The target is a LytTR family DNA-binding domain from a Bacteroidota protein. Its binding site combines strand residues, a helix and nearby loops, with nonpolar side chains bordered by polar and charged ones.

Target sequence: MVKVNVNDIYWIESLRDYIKVVLKDKALISKQKISLLEELLPEDGFIRIHRSFIVSVDKVESYHSHKLEIAGKELPIGRNFRNDCQRRFKLAF

The starting design is a 64-residue helical minibinder: MSEELYKLVKELYEELMERAKKRGDKKMERKVRNVVEINVKNGNIEVAILYLQLMRDVIERKEQ

Folding the sequences together gives this model.
Amino acid sequence: MVKVNVNDIYWIESLRDYIKVVLKDKALISKQKISLLEELLPEDGFIRIHRSFIVSVDKVESYHSHKLEIAGKELPIGRNFRNDCQRRFKLAF
Amino acid sequence: MSEELYKLVKELYEELMERAKKRGDKKMERKVRNVVEINVKNGNIEVAILYLQLMRDVIERKEQ
């Protein structure tokens, strides 16, 4: 019985023609545009932080102006995404 | 690939197509069809299930 829950998603990463859906213990790869995931993922739980990254808000460990940490990894915040990220994270950090 | 996973894809696909048709949501119908066709063709059955579950969540939010 295989069930992948939206709450298991840490981040989505764009890799040219593919995206990687990063979970706690594995990643799923598919030939899809990251914009599909941005449209489908719940807006109250996920935010686009870079042209190549969407992150689960509740799993972010630390937030800075140009980057954040999630699952022990450091991901960049794109210049065009910094204001939206600041508004989203201003009360948590 | 487990036959159980393909059965789940089929069940989710049929459910979502029926619900999208009842709403007249042709954009969702196309998304459901395209996601299944692309990911089943490429053998990415787990991610197809994930995307179908996400689309079901979207439809449920629209119905509420």
């Amino acid at each position: 019985m295989v069930k992948v829950n939206v709450n298991d998603i840490y981040w989505i990463e764009s890799l040219r023609d593919y995206i990687k859906v990063v979970l706690k213990d594995k990643a799923l790869i598919s030939k899809q545009k990251i914009s599909l995931l941005e449209e489908l993922l719940p807006e109250d739980g996920f935010i686009r932080i870079h042209r190549s990254f969407i992150v689960s808000v509740d799993k972010v460990e630390s937030y800075h102006s140009h980057k954040l940490e999630i699952a022990g990894k450091e991901l960049p915040i794109g210049r065009n995404f910094r204001n939206d990220c600041q508004r989203r994270f201003k009360l948590a950090f | 690939m487990s036959e159980e996973l393909y059965k789940l894809v089929k069940e989710l696909y049929e459910e979502l197509m029926e619900r999208a048709k009842k709403r007249g949501d042709k954009k969702m119908e196309r998304k459901v069809r395209n996601v299944v066709e692309i990911n089943v063709k490429n053998g990415n059955i787990e991610v197809a299930i994930l995307y179908l579950q996400l689309m079901r969540d979207v439809i449920e939010r629209k119905e509420q």

All structures and outcomes here come from computational prediction, and none has been measured. Each design is compared with the working design, the best so far, which changes only where stated. Replacements are always in the binder.

## Design 1

What does N39→Y/E46→Q do, in helices 2 and 3? The predicted effect is strongly negative. Binder E46 forms a salt bridge with target K26 and rests against target L28, while binder N39 only grazes the target. The variant cannot be placed reliably. Neutral glutamine cannot keep the salt bridge, but the bulky tyrosine may also contribute.

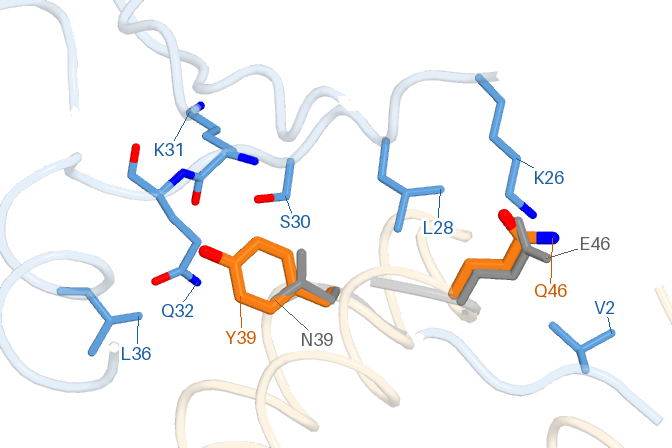
N39→Y/E46→Q overlaid on the earlier pose near target K26, L28 and S30, with old side chains gray, new ones orange and target residues blue. Throughout, dashed lines are the polar contacts of just the one model drawn; the discussion ignores those that don't recur across predictions.

## Design 2

How does N42→E/E46→V fare? It is computed to be highly unfavorable, with no dependable binding arrangement. Binder N42, in helix 2, only brushes target K31, so the likelier cause is valine's inability to pair with target K26.

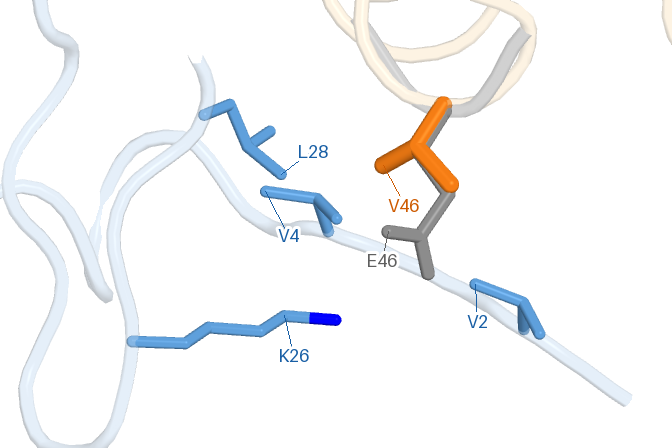
E46→V overlaid on the earlier pose beside target K26 and L28.

## Design 3

What follows from Y51→R/Q53→H in helix 3? The design is predicted to bind far more weakly, and its placement is uncertain. Binder Y51 hydrogen-bonds to target S30 and lies against target Q32 and L37, whereas binder Q53 is peripheral. Arginine may bring charge into a partly nonpolar pocket, though the replacements are not separated.

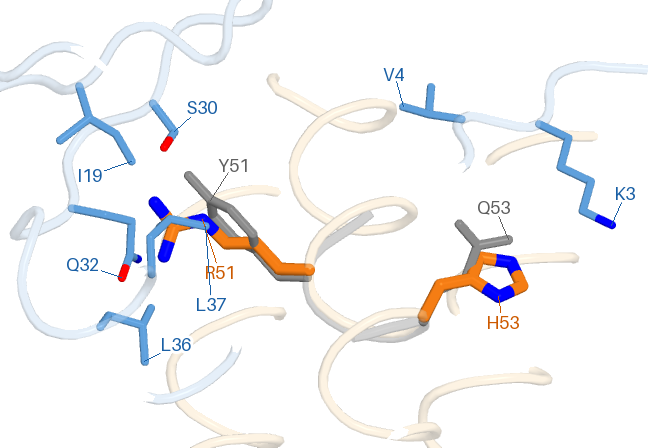
Y51→R/Q53→H overlaid on the earlier pose near target V4, S30, Q32 and L37.

## Design 4

What about E46→K alone? Predicted binding is sharply reduced, and no reliable complex emerges. Lysine puts a positive charge where glutamate paired with target K26, plausibly turning attraction into repulsion. This position matters in its own right.

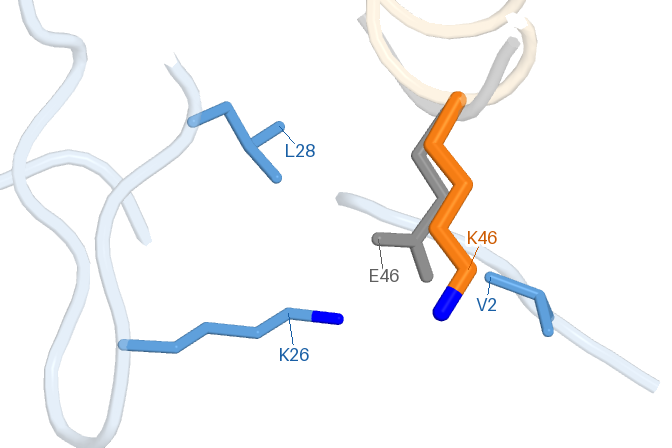
E46→K overlaid on the earlier pose beside target K26 and L28.

## Design 5

What is the effect of I38→E in helix 2? It is computed to be unfavorable. The isoleucine skims target K31 and Q32, and glutamate leans on target K31 without forming a salt bridge. Binder K31 gains contact with target L36, but binder N44 loses its hydrogen bond to the backbone of target I29. The replacement seems to shift how the binder sits.

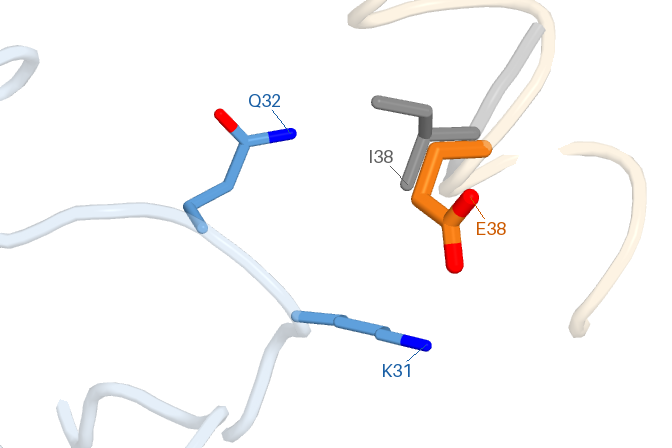
I38→E beside target K31 and Q32.

## Design 6

How does L54→Q in helix 3 turn out? It is predicted to be severely damaging, leaving the complex unresolved. Binder L54 nestles among target V6, L40 and L41. Glutamine is similar in size, but its amide would probably lack hydrogen-bond partners in this oily patch.

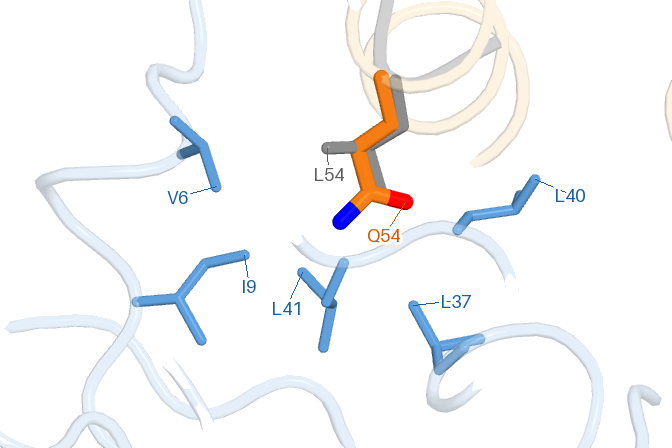
L54→Q overlaid on the earlier pose among target V6, L40 and L41.

## Design 7

What does L8→E/E46→L bring? The predicted effect is heavily negative, with no trustworthy placement. Binder L8, in helix 1, has no lasting target contact, though a charge there could disturb the fold. Leucine at 46 might suit target L28, but it again gives up the pairing with target K26.

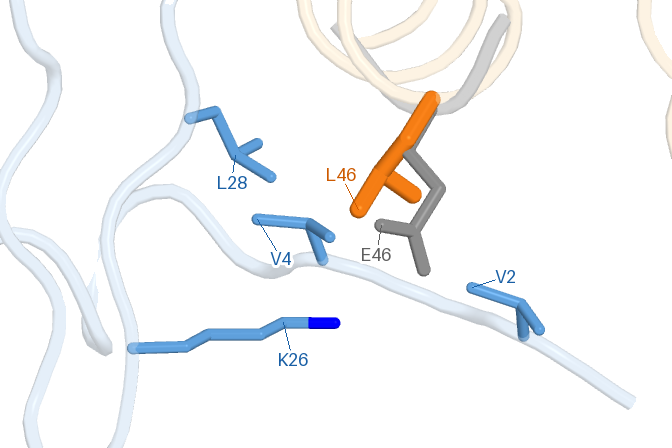
E46→L overlaid on the earlier pose beside target K26 and L28.

## Design 8

What happens with L54→P? Predicted binding is greatly reduced, and the binder finds no convincing position. Like glutamine, proline probably fails to replace leucine's nonpolar fit against target V6, L40 and L41. It also lacks a backbone NH and may distort helix 3.

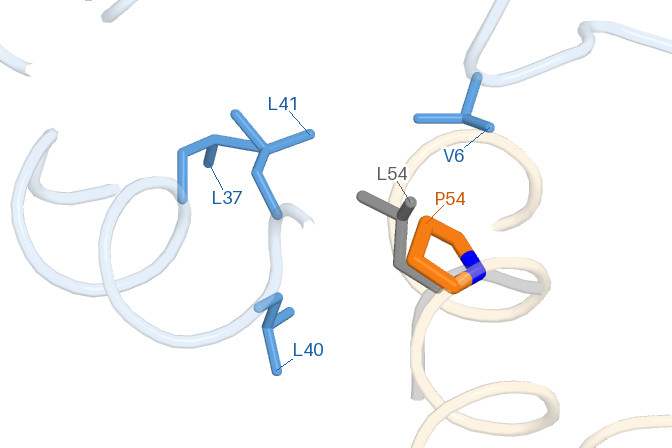
L54→P overlaid on the earlier pose near target V6, L40 and L41.

## Design 9

How does L5→V/L50→I, in helices 1 and 3, compare? It is computed to be very unfavorable, without a credible complex. Binder L50 fits against target V4, I9 and V21, while binder L5 makes no consistent target contact. Both new residues branch close to the backbone and favor helices less than leucine, so either interface shape or the fold could suffer.

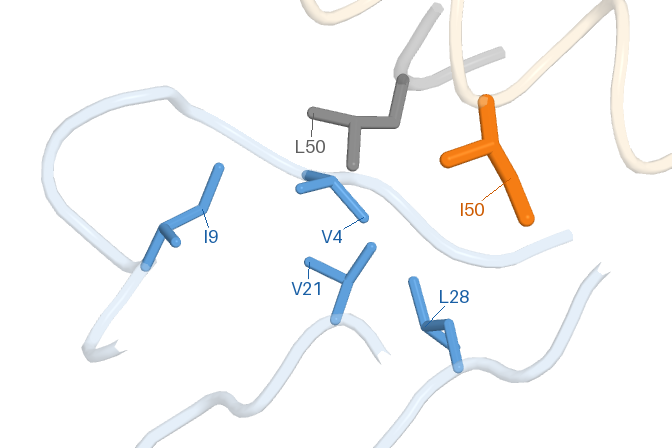
L50→I near target V4, I9 and V21.

## Design 10

What comes of E46→R/V47→D? The design is predicted to bind much more weakly, and its orientation is undetermined. Arginine would face the like charge of target K26. Aspartate adds a charge where binder V47 sits against target L28 and S30. Either could be costly.

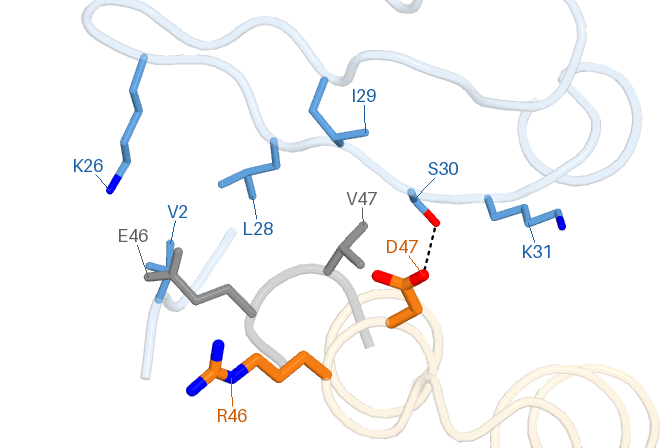
E46→R/V47→D near target K26, L28 and S30.

## Design 11

What does N42→E do alone? Predicted binding is improved, and this becomes the working design. The asparagine's faint contact with target K31 gives way to no persistent contact, so direct contacts do not explain the gain. The result does point to E46→V as the liability in design 2.

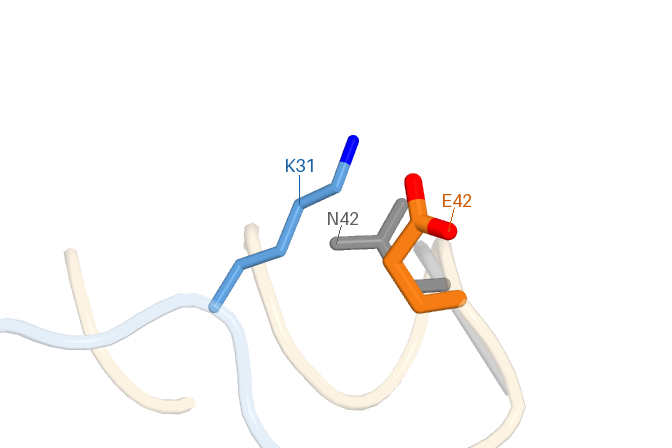
N42→E near target K31.

## Design 12

How does N39→H/Y51→W fare? It is predicted to be highly damaging, with no reliable placement. In the working design, binder N39 and Y51 both hydrogen-bond to target S30. Both new residues are larger, and either might crowd that region, tryptophan especially so near target Q32 and L37.

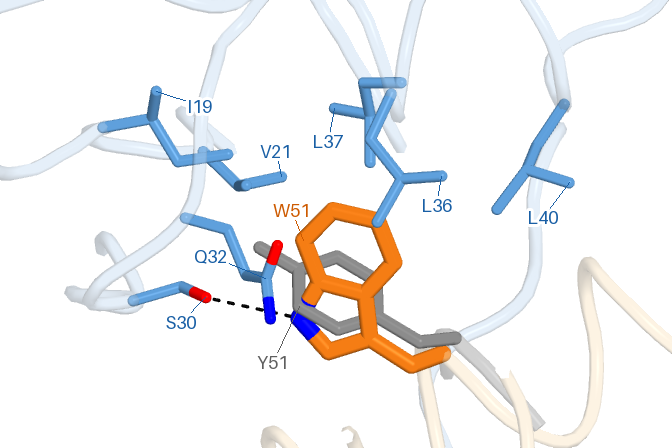
Y51→W near target S30, Q32 and L37.

## Design 13

What is the result of Y51→L/M55→F in helix 3? It is predicted to be advantageous, and both replacements join the working design. Leucine keeps tyrosine's contacts with target Q32 and L37 but gives up the hydrogen bond to target S30, which appears dispensable here. Phenylalanine covers target L40 as methionine did, with a more rigid side chain. A better nonpolar fit is plausible, but neither replacement can be credited separately.

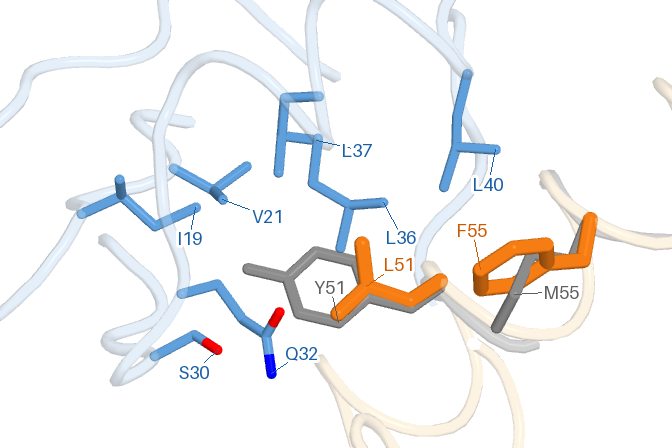
Y51→L/M55→F near target Q32, L37 and L40.

## Design 14

What does L54→E/R61→Y do in helix 3? The predicted effect is strongly negative. Glutamate retains leucine's contact with target V6 but loses target L40 and L41, and binder V58 also parts from target L40. Binder R61 only brushes target L40 and P42, and tyrosine makes no stable contact. Charge in the nonpolar patch is the likelier cause, consistent with design 6.

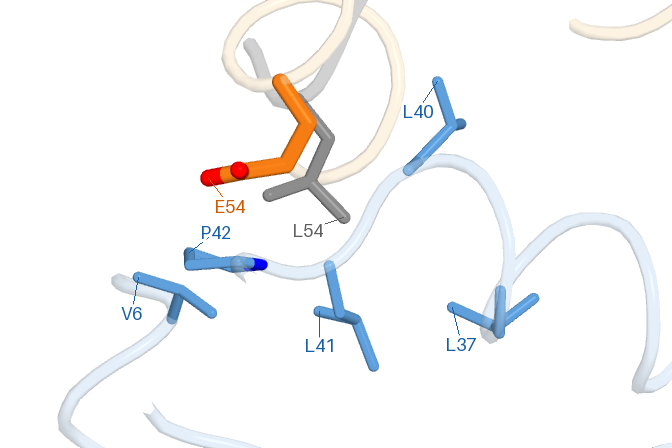
L54→E near target V6, L40 and L41.

## Design 15

How does L8→Q in helix 1 turn out? Predicted binding is essentially unchanged. Unlike leucine, glutamine reaches the target, touching its M1 and hydrogen-bonding to the backbone of its V2. Such exposed contacts may add little because water competes for the same groups.

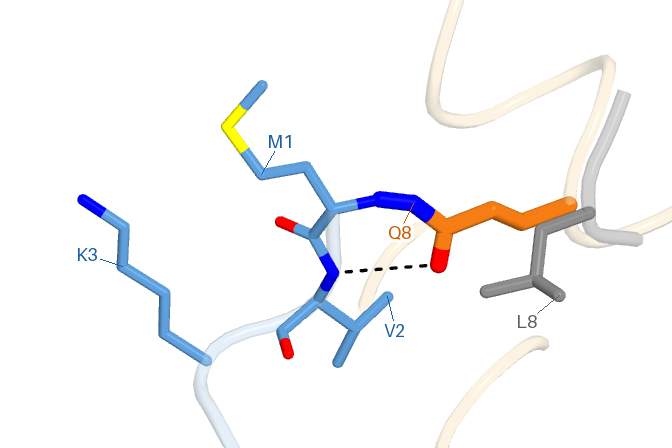
L8→Q beside target M1 and V2.

## Design 16

What about L8→Q/Q53→F? The pair is predicted to be tolerated, without a clear gain. Glutamine again bonds to the backbone of target V2. Binder Q53 skims target K3 and V4, and phenylalanine only skims the latter. Binder I49 and L50 gain contacts with target V2 and N5 respectively, but this edge seems to offer little reward.

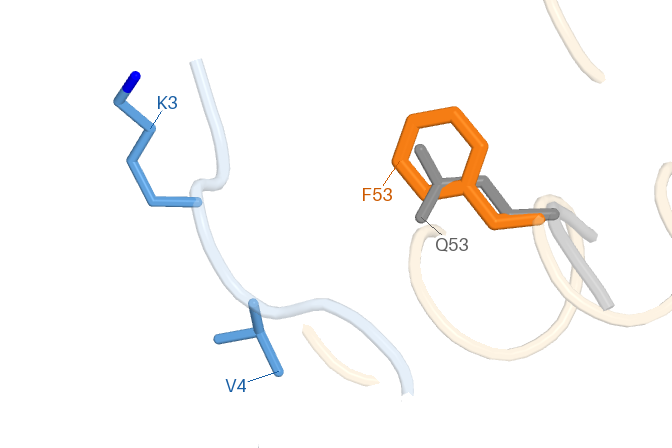
Q53→F near target K3 and V4.

## Design 17

What follows from N39→Q/V47→Y? It is computed to be very unfavorable. Glutamine preserves the hydrogen bond to target S30. Tyrosine leaves target L28, keeps target S30, reaches target I19 and V21, and hydrogen-bonds to target Q32. Binder E46, L50 and Q53 gain contacts around target V4 and V6, but binder I38, N44 and L51 lose theirs with target K31, I29 and L37 respectively. The large ring probably displaces the binder, although it is not tested alone.

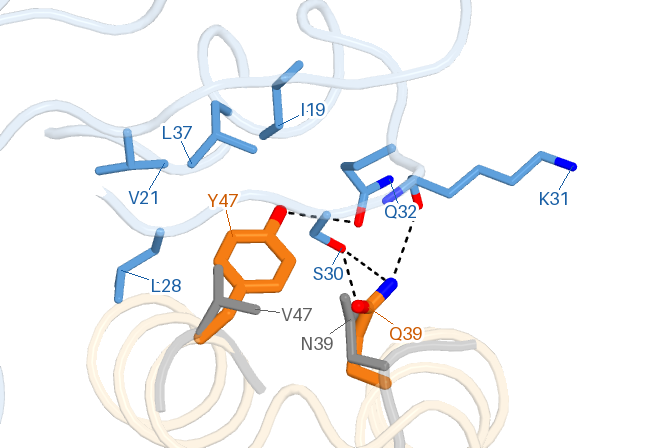
N39→Q/V47→Y near target I19, V21, S30 and Q32.

## Design 18

How does N44→S/Q53→N, in a loop and helix 3, compare? The predicted effect is about neutral. Serine trades the hydrogen bond to the backbone of target I29 for contact with target S30, and asparagine at 53 stays marginal, near target K3. Binder V58 loses touch with target L40. The missing hydrogen bond is therefore unlikely to explain designs 5 and 17 by itself.

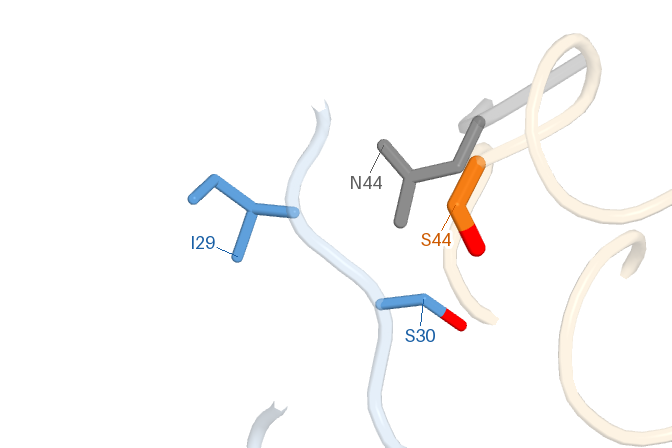
N44→S beside target I29 and S30.

## Design 19

What does I38→Y/Q53→Y bring? The design is predicted to bind far more weakly. Tyrosine at 38 touches target K31, as isoleucine does in the working design, while tyrosine at 53 settles against target K3. Binder N44 loses its bond to target I29. Position 53 has accepted phenylalanine, so suspicion falls on 38, but the contacts do not explain so large a drop.

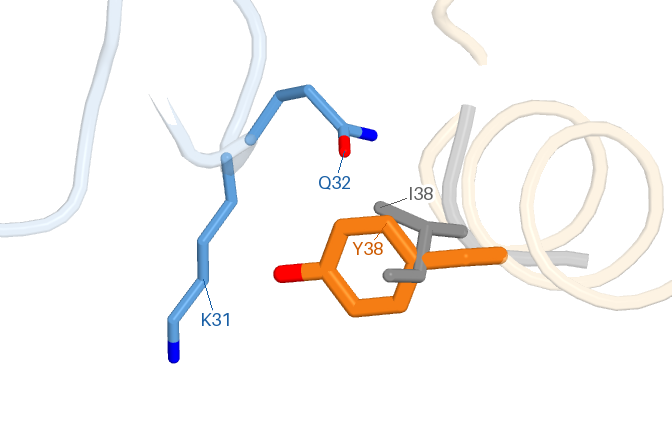
I38→Y near target K31 and Q32.

## The resulting binder

The best is design 13, carrying N42→E/Y51→L/M55→F. It is predicted to bind much more tightly than the starting design, with a confidently modelled interface.

Final sequence: MSEELYKLVKELYEELMERAKKRGDKKMERKVRNVVEINVKEGNIEVAILLLQLFRDVIERKEQ

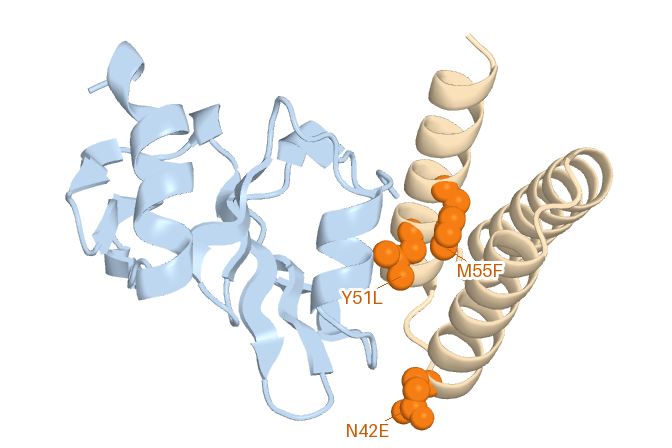
The final complex, with the target pale blue, the binder pale orange and side chains differing from the start as orange spheres.

The predictions favor a nonpolar face on the binder's third helix. Binder L50 meets target V4 and I9, L51 meets target Q32 and L37, and L54 meets target V6, L40 and L41, with binder F55 and V58 also covering target L40. Leucine at 51 and phenylalanine at 55 are favored as a pair. A compact valine at 47 suits target L28 and S30.

Around this face, the predictions favor glutamate at binder position 46 opposite target K26, since every design replacing it fares much worse. The final model also pairs binder K31 with target E39 and hydrogen-bonds binder N39 to target S30. Binder I38 is best kept, and E42 helps for reasons the contacts leave open. Binder positions 8, 44 and 53 accept some changes without a predicted gain.

The predictions argue against polar residues or proline at binder position 54 and positive charge at 46. On the weaker evidence of paired replacements, they also discourage charge or extra bulk at 47 and 51, and isoleucine at 50. Added contacts alone do not ensure better predicted binding.